Target, an adenylyltransferase/cytidyltransferase family protein: MKLVYSYYVLDIVHRGHLLMMKNAKEIAGKDGKLIVGILTDEAVMEKKTKPTVSFEERIELAGAIKYVDVAVAQETYSPLPNVMKIRPDILMESTSHDEKEIEKAREYMESINGKVIVLPYFPSQSSSEIKNRITETVNSKTKERQN

Starting minibinder, 88 residues: MSRLDQMLDTIEELKGLMEQIKDSKDGALKVLYQYLNQYKWMLLMMIYEGDNNNLLDSDNEVFIKEFKSLMRNASELIDFTKEAIAEQ

Structure prediction before any mutation:
């Protein structure tokens, strides 16, 4: 059984939140569990403006999402205090999160033989034309390398 | 080994893993396939933009930081995927 931790503000819920939680639950595996941390107003306000939706409403909503096994408060912007309490097998991070904080989490997770996976947040904006130009450039570089 | 060589080697490794798991029915491997593909495109984009701006071999601190972060994140995903395959 794998225990996965991921965390969110979940201010105004959209399909991206649901997709991330669905993916996290799939990574936990058949008998795995997903714990979702919901940042309190104070946690968010360490770095950002106060959320529009109340914390109580945000965490209640998180607990109702079918992929979420447990919703808990995250009282700091950093996930580390919760990670130290929960000791998950997998911490799911985001490329949008602060790199220094991710590094601290890596150090802790390594100490408990856990894994960190940093997932890209990647709005699908590339057109076929742009992708073709990227591919042509890289193919040219590959040929130069071989010569 | 140049940054370009490291990125090209990583792209080939991502493609190899994607080929291994492309037909998997396992939920975790299906999700990992999508993330491997995203990292492949992130590396392709870094090569493209780095080449266009003459940054691939530069001392530009922002580029170096982004390169190191991307390579580390990709390496962790690759290692995680290899372990997930072995657990099948």
């Amino acid at each position: 059984m794998k225990l996965v931790y991921s965390y969110y503000v979940l201010d105004i819920v959209h399909r991206g939140h649901l997709l991330m939680m669905k993916n996290a639950k799939e990574i936990a595996g058949k008998d795995g569990k997903l714990i979702v941390g919901i940042l309190t107003d104070e946690a968010v306000m360490e770095k950002k403006t106060k959320p529009t939706v109340s914390f109580e409403e945000r965490i209640e909503l998180a607990g109702a999402i079918k992929y979420v096994d447990v919703a808990v408060a995250q009282e700091t912007y950093s996930p580390l205090p919760n990670v130290m309490k929960i000791r998950p097998d997998i911490l799911m991070e985001s490329t949008s999160h602060d790199e220094k904080e991710i590094e601290k989490a890596r150090e802790y997770m390594e100490s408990i033989n856990g894994k960190v996976i940093v997932l890209p947040y990647f709005p699908s904006q590339s057109s076929s034309e742009i992708k073709n130009r990227i591919t042509e450039t890289v193919n040219s570089k590959t040929k130069e390398r071989q010569n | 080994m140049s940054r370009l060589d490291q990125m090209l080697d990583t792209i080939e490794e991502l493609k190899g893993l994607m080929e291994q798991i492309k037909d998997s029915k396992d939920g975790a491997l299906k999700v990992l396939y999508q993330y491997l593909n995203q990292y492949k495109w992130m590396l392709l984009m870094m090569i493209y933009e780095g080449d266009n701006n003459n940054l691939l071999d530069s001392d530009n601190e922002v580029f170096i930081k982004e390169f190191k972060s991307l390579m580390r994140n990709a390496s962790e995903l690759i290692d995680f995927t290899k372990e997930a395959i072995a657990e099948q």

The binder met the target with three helices. Helix 1 and the later turns of helix 2 lay against the target helix spanning Lys131 to Arg145. Earlier turns of helix 2 covered target Asn23, Ile27 and the stretch from Val118 to Phe122, where a strand runs into a loop. Helix 3 reached a hydrophobic patch around target Ile90 and Ile117, and a charged helix bearing Glu99, Glu103 and Arg106.

All structures and effects on binding were computed, and none was measured. Each mutant was compared with the template, the best design up to that point.

## Tyr35Val

Tyr35, on binder helix 2, hydrogen-bonded to target Asn23 and rested against Leu119 and Pro120. Valine here was predicted to impair binding, so the starting design remained the template. Val35 reached only target Leu119. Its short, branched side chain probably could not span the surface that the ring had covered.

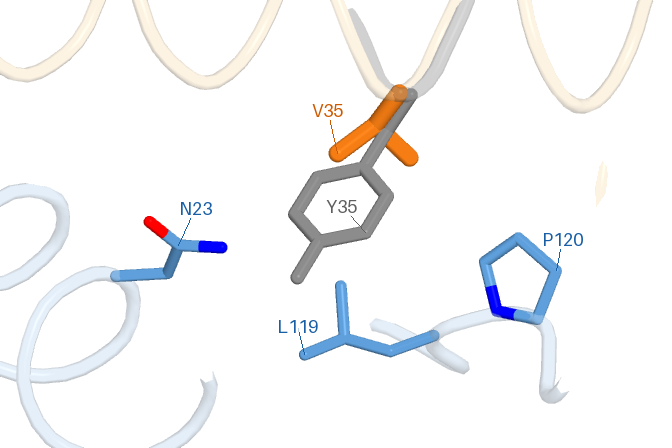
Tyr35Val, with the old side chain in gray, the new one in orange, and target Asn23, Leu119 and Pro120 in blue. Throughout, dashed lines are the polar contacts of just the one model drawn; a bond that most other predictions lack is treated as absent in the text.

## Leu44Met

Further along helix 2, Leu44 touched target Val138. The methionine mutant came out ahead in the prediction and became the template. Met44 kept that contact and added target Ile134 and Thr135, while binder Leu8 picked up target Lys141. A longer, flexible side chain seemed better able to settle between neighboring turns of the target helix.

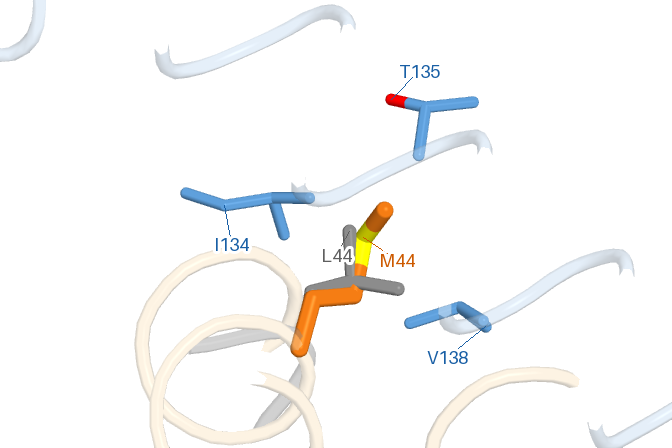
Leu44Met beside target Ile134, Thr135 and Val138.

## Glu76Trp

Glu76, on helix 3, formed a salt bridge with target Arg106. With tryptophan, predicted binding was essentially unchanged, and the mutation was not kept. Trp76 lay against target Ile102, Arg106, Val116 and Val118, but binder Asn73 lost its hydrogen bond to Arg106. The added nonpolar contact may have just offset the lost polar interactions.

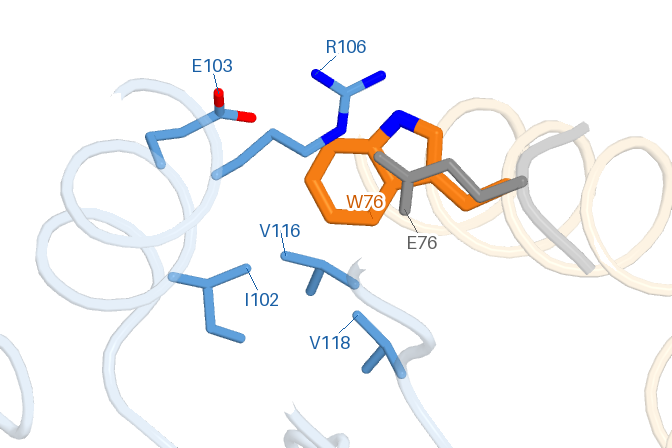
Glu76Trp among target Ile102, Glu103, Arg106, Val116 and Val118.

## Trp41Tyr

Trp41, on helix 2, leaned on target Lys131 and Ile134. Tyrosine was predicted to be tolerated, without a gain, and the template retained tryptophan. Tyr41 still met target Ile134, and exchanged Lys131 for contact with Ser124 and a hydrogen bond to Ser126. The two aromatic arrangements appeared to be of similar value.

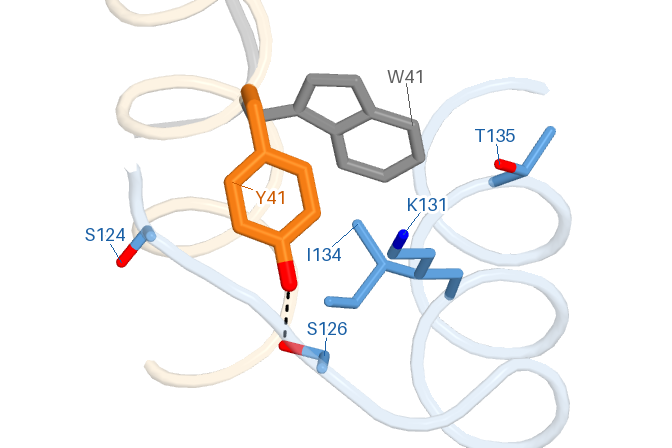
Trp41Tyr with target Ser124, Ser126, Lys131 and Ile134.

## Gln38Trp

From helix 2, Gln38 touched Pro120 in the target loop. The tryptophan mutant was expected to be a weaker binder and was set aside. Trp38 kept target Pro120 and also reached Thr95 and Pro123, so the contacts alone did not explain the result. A bulky ring may have been awkward to accommodate beside this loop.

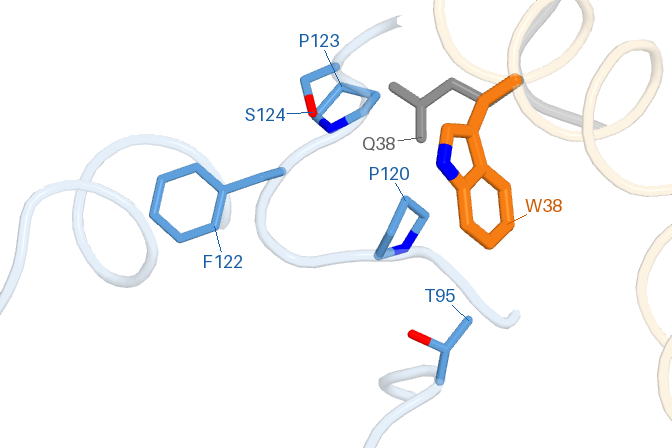
Gln38Trp near target Thr95, Pro120 and Pro123.

## Ser69Ala

Ser69, on helix 3, made a hydrogen bond to target Glu99. Alanine was predicted to be advantageous and joined Met44 in the template. Ala69 only grazed Glu99. Elsewhere, binder Trp41 and Met42 gained contact with target Phe122, and Met42 with Tyr121, while binder Tyr35 parted from target Asn23. Alanine favors helices more than serine does, and may have steadied helix 3 or let the binder sit differently.

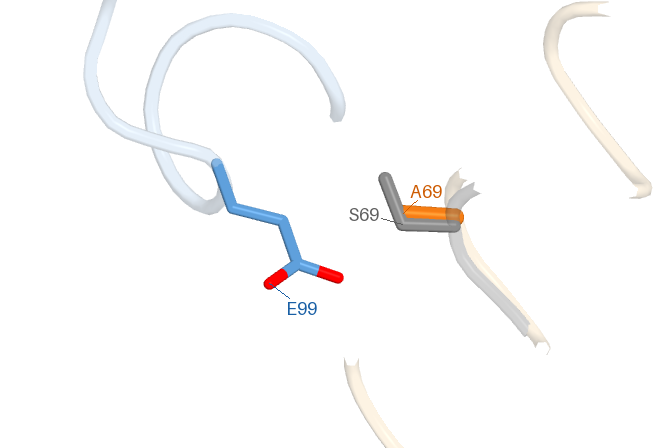
Ser69Ala opposite target Glu99.

## Phe80His

Phe80, on helix 3, sat among target Ile27, Ile90, Lys115 and Ile117. Histidine came out about level in the prediction, so phenylalanine stayed. His80 touched only target Ile90 and Ile117, which suggested that a smaller, more polar ring could cover the essential part of this patch.

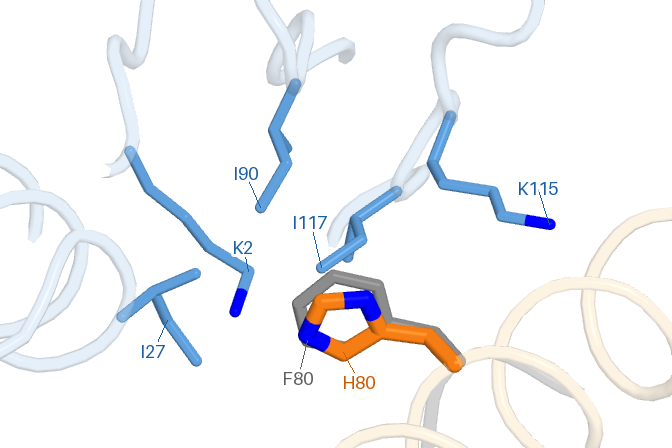
Phe80His with target Ile27, Ile90, Lys115 and Ile117.

## Tyr35Gln

In this template, binder Tyr35 rested on target Leu119 and Pro120. Predicted binding was reduced with glutamine, and the mutant was dropped. Like valine, Gln35 retained only target Leu119. A flexible polar side chain was apparently no substitute for a flat ring next to proline.

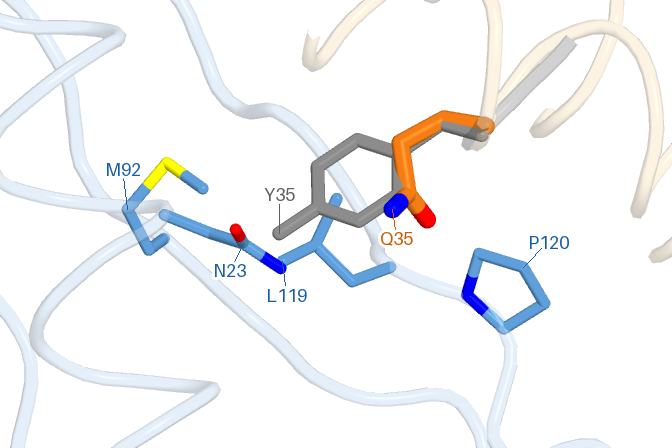
Tyr35Gln beside target Asn23, Met92, Leu119 and Pro120.

## Glu83Ser

Near the end of helix 3, Glu83 paired its charge with target Lys115. Serine was predicted to be damaging and was not adopted. Ser83 made no lasting contact with the target, and binder Met42 and Met45 lost contacts along the target loop. Serine has neither the reach nor the charge for a salt bridge, which probably accounted for part of the cost.

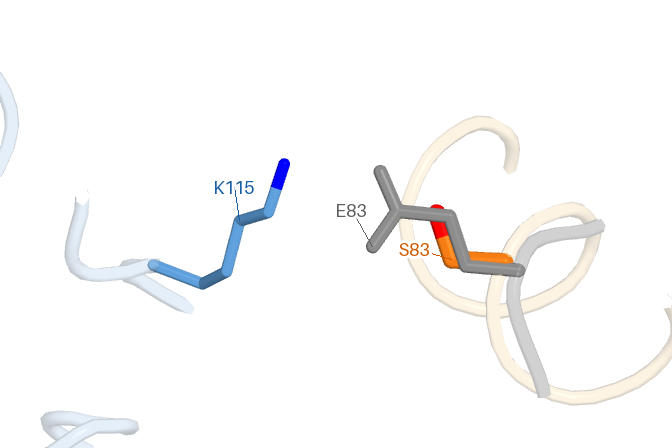
Glu83Ser opposite target Lys115.

## Gln38Glu

Binder Gln38, still against target Pro120, was changed to its negatively charged counterpart. Predicted binding stayed about the same, as did the template. Glu38 touched target Pro123 instead and hydrogen-bonded to the backbone and side chain of Ser124. These gains may have been balanced by contacts lost at binder Leu32, Tyr39 and Trp41.

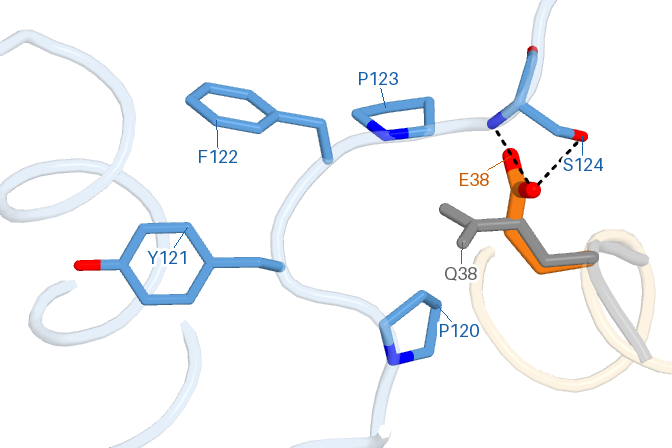
Gln38Glu along the target stretch from Pro120 to Ser124.

## Met44Ile

Binder Met44 spanned target Ile134, Thr135 and Val138. The isoleucine mutant came out behind in the prediction, and methionine was retained. Ile44 missed target Thr135, and binder Trp41 lost touch with target Phe122 and Ile134. As with leucine, hydrophobic character seemed insufficient without methionine's reach.

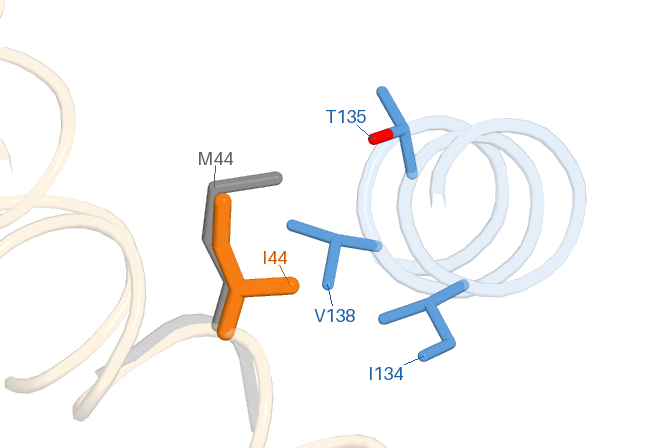
Met44Ile against target Ile134, Thr135 and Val138.

## Asn73Asp

Asn73, on helix 3, hydrogen-bonded to target Arg106 and lay against Val118. Aspartate was predicted to impair binding severely and was discarded. Asp73 nevertheless formed a salt bridge with target Arg106 and still touched Val118, so the contacts offered no clear explanation. Stripping water from a charge beside a hydrophobic residue may have cost more than the ion pair returned.

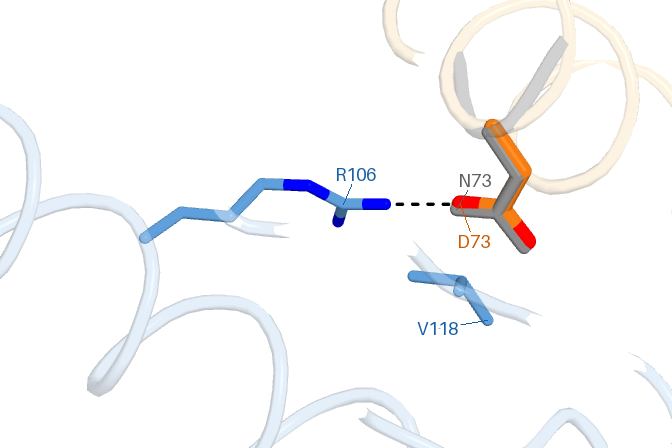
Asn73Asp with target Arg106 and Val118, the old binder superimposed on the new pose.

## Leu8Ala

On helix 1, Leu8 nestled against target Lys141 and Arg145. The alanine mutant was expected to be a much weaker binder, so leucine stayed. Ala8 touched only target Thr142, and the salt bridge from binder Asp9 to target Arg145 disappeared. Lysine and arginine have long nonpolar stems, and leucine probably anchored helix 1 against them.

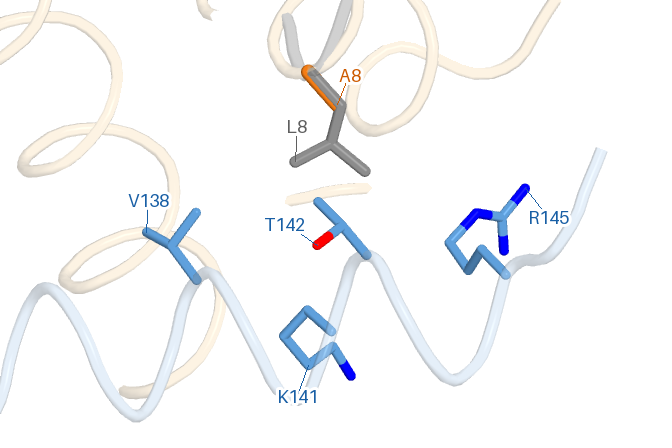
Leu8Ala facing target Val138, Lys141, Thr142 and Arg145.

## Asn73Tyr

Binder Asn73, the neighbor of target Arg106 and Val118, was next replaced by tyrosine. This mutation reduced predicted binding and was not carried forward. Tyr73 contacted target Thr95 and Val118 but gave up the hydrogen bond to Arg106. Together with the aspartate mutant, this suggested a preference for a compact, neutral hydrogen-bonding side chain.

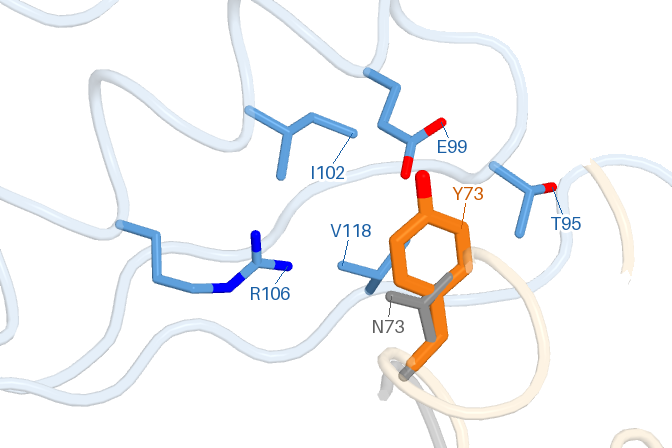
Asn73Tyr near target Thr95, Arg106 and Val118.

## Met44Ser

Serine took the place of binder Met44, which lay across target Ile134, Thr135 and Val138. The change was predicted to be damaging, and the template stood. Ser44 made only faint contact with target Ile134 and Val138. A small polar residue probably left this largely hydrophobic face poorly covered.

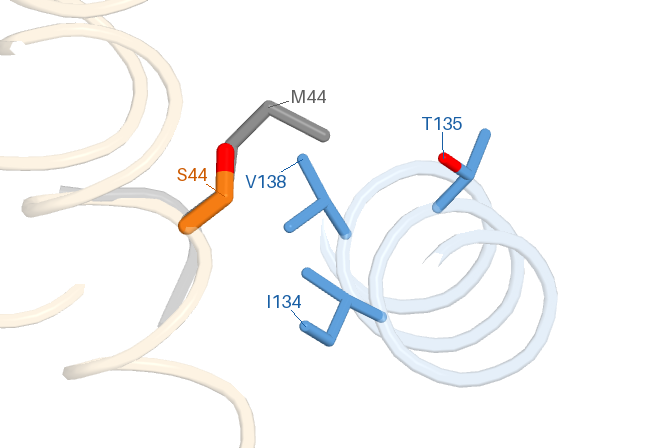
Met44Ser facing target Ile134, Thr135 and Val138.

## Met45Tyr

Met45, on helix 2, touched target Phe122 and Ile134. Tyrosine was predicted to improve binding and entered the template alongside Met44 and Ala69. Tyr45 contacted only target Ile134, so new partners did not account for the gain. A rigid ring may have given up less freedom on binding than methionine did.

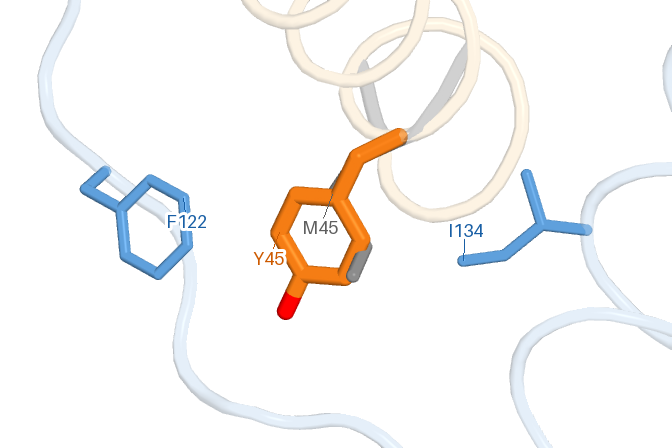
Met45Tyr with target Phe122 and Ile134.

## Tyr35Leu

Binder Tyr35 now covered target Ile117, Leu119 and Pro120. The leucine mutant came out far behind in the prediction, and tyrosine was kept. Leu35 retained target Leu119 and Pro120 but not Ile117, and binder Met42 lost target Tyr121. Merely reaching the proline seemed insufficient: valine, glutamine and leucine all lacked the broad, flat surface of the ring.

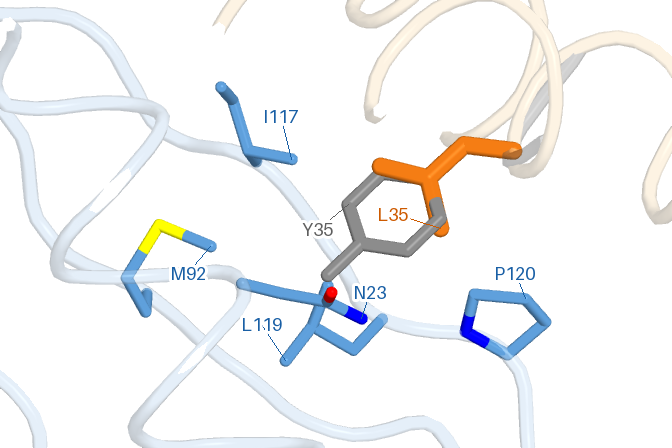
Tyr35Leu beside target Ile117, Leu119 and Pro120.

## What the predictions favored

The best design combined Leu44Met, Ser69Ala and Met45Tyr. It was expected to be a much stronger binder than the starting design, and its interface was predicted with confidence.

Final sequence: MSRLDQMLDTIEELKGLMEQIKDSKDGALKVLYQYLNQYKWMLMYMIYEGDNNNLLDSDNEVFIKEFKALMRNASELIDFTKEAIAEQ

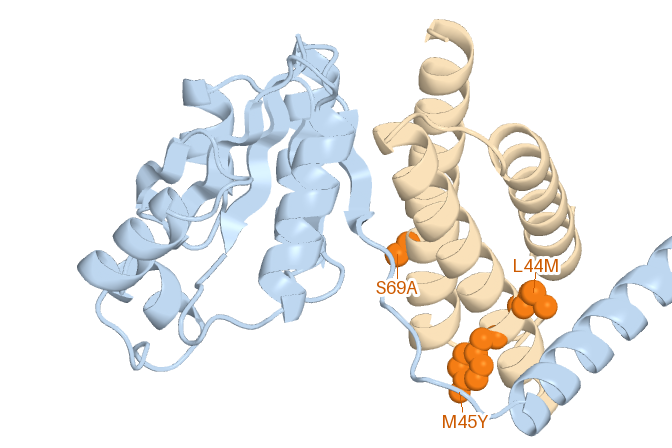
The whole final complex, with the target in pale blue, the binder in pale orange, and binder side chains Met44, Tyr45 and Ala69 as orange spheres.

Along the target helix from Ile134 to Arg145, the predictions favored substantial nonpolar surface from the binder: leucine at position 8, long and unbranched methionine at 44, and tyrosine at 45. They also favored an aromatic ring at binder position 35 over target Leu119 and Pro120. On helix 3, they preferred alanine at 69, neutral asparagine at 73 beside target Arg106 and Val118, and glutamate at 83 to pair with target Lys115. The binder had some latitude elsewhere, tolerating Glu38, Tyr41, Trp76 or His80.

The mutations most to be avoided, by predicted cost, were Leu8Ala, Tyr35Leu and Asn73Asp. The predictions also disfavored valine or glutamine at binder position 35, bulky rings at 38 and 73, shorter side chains at 44, and serine at 83.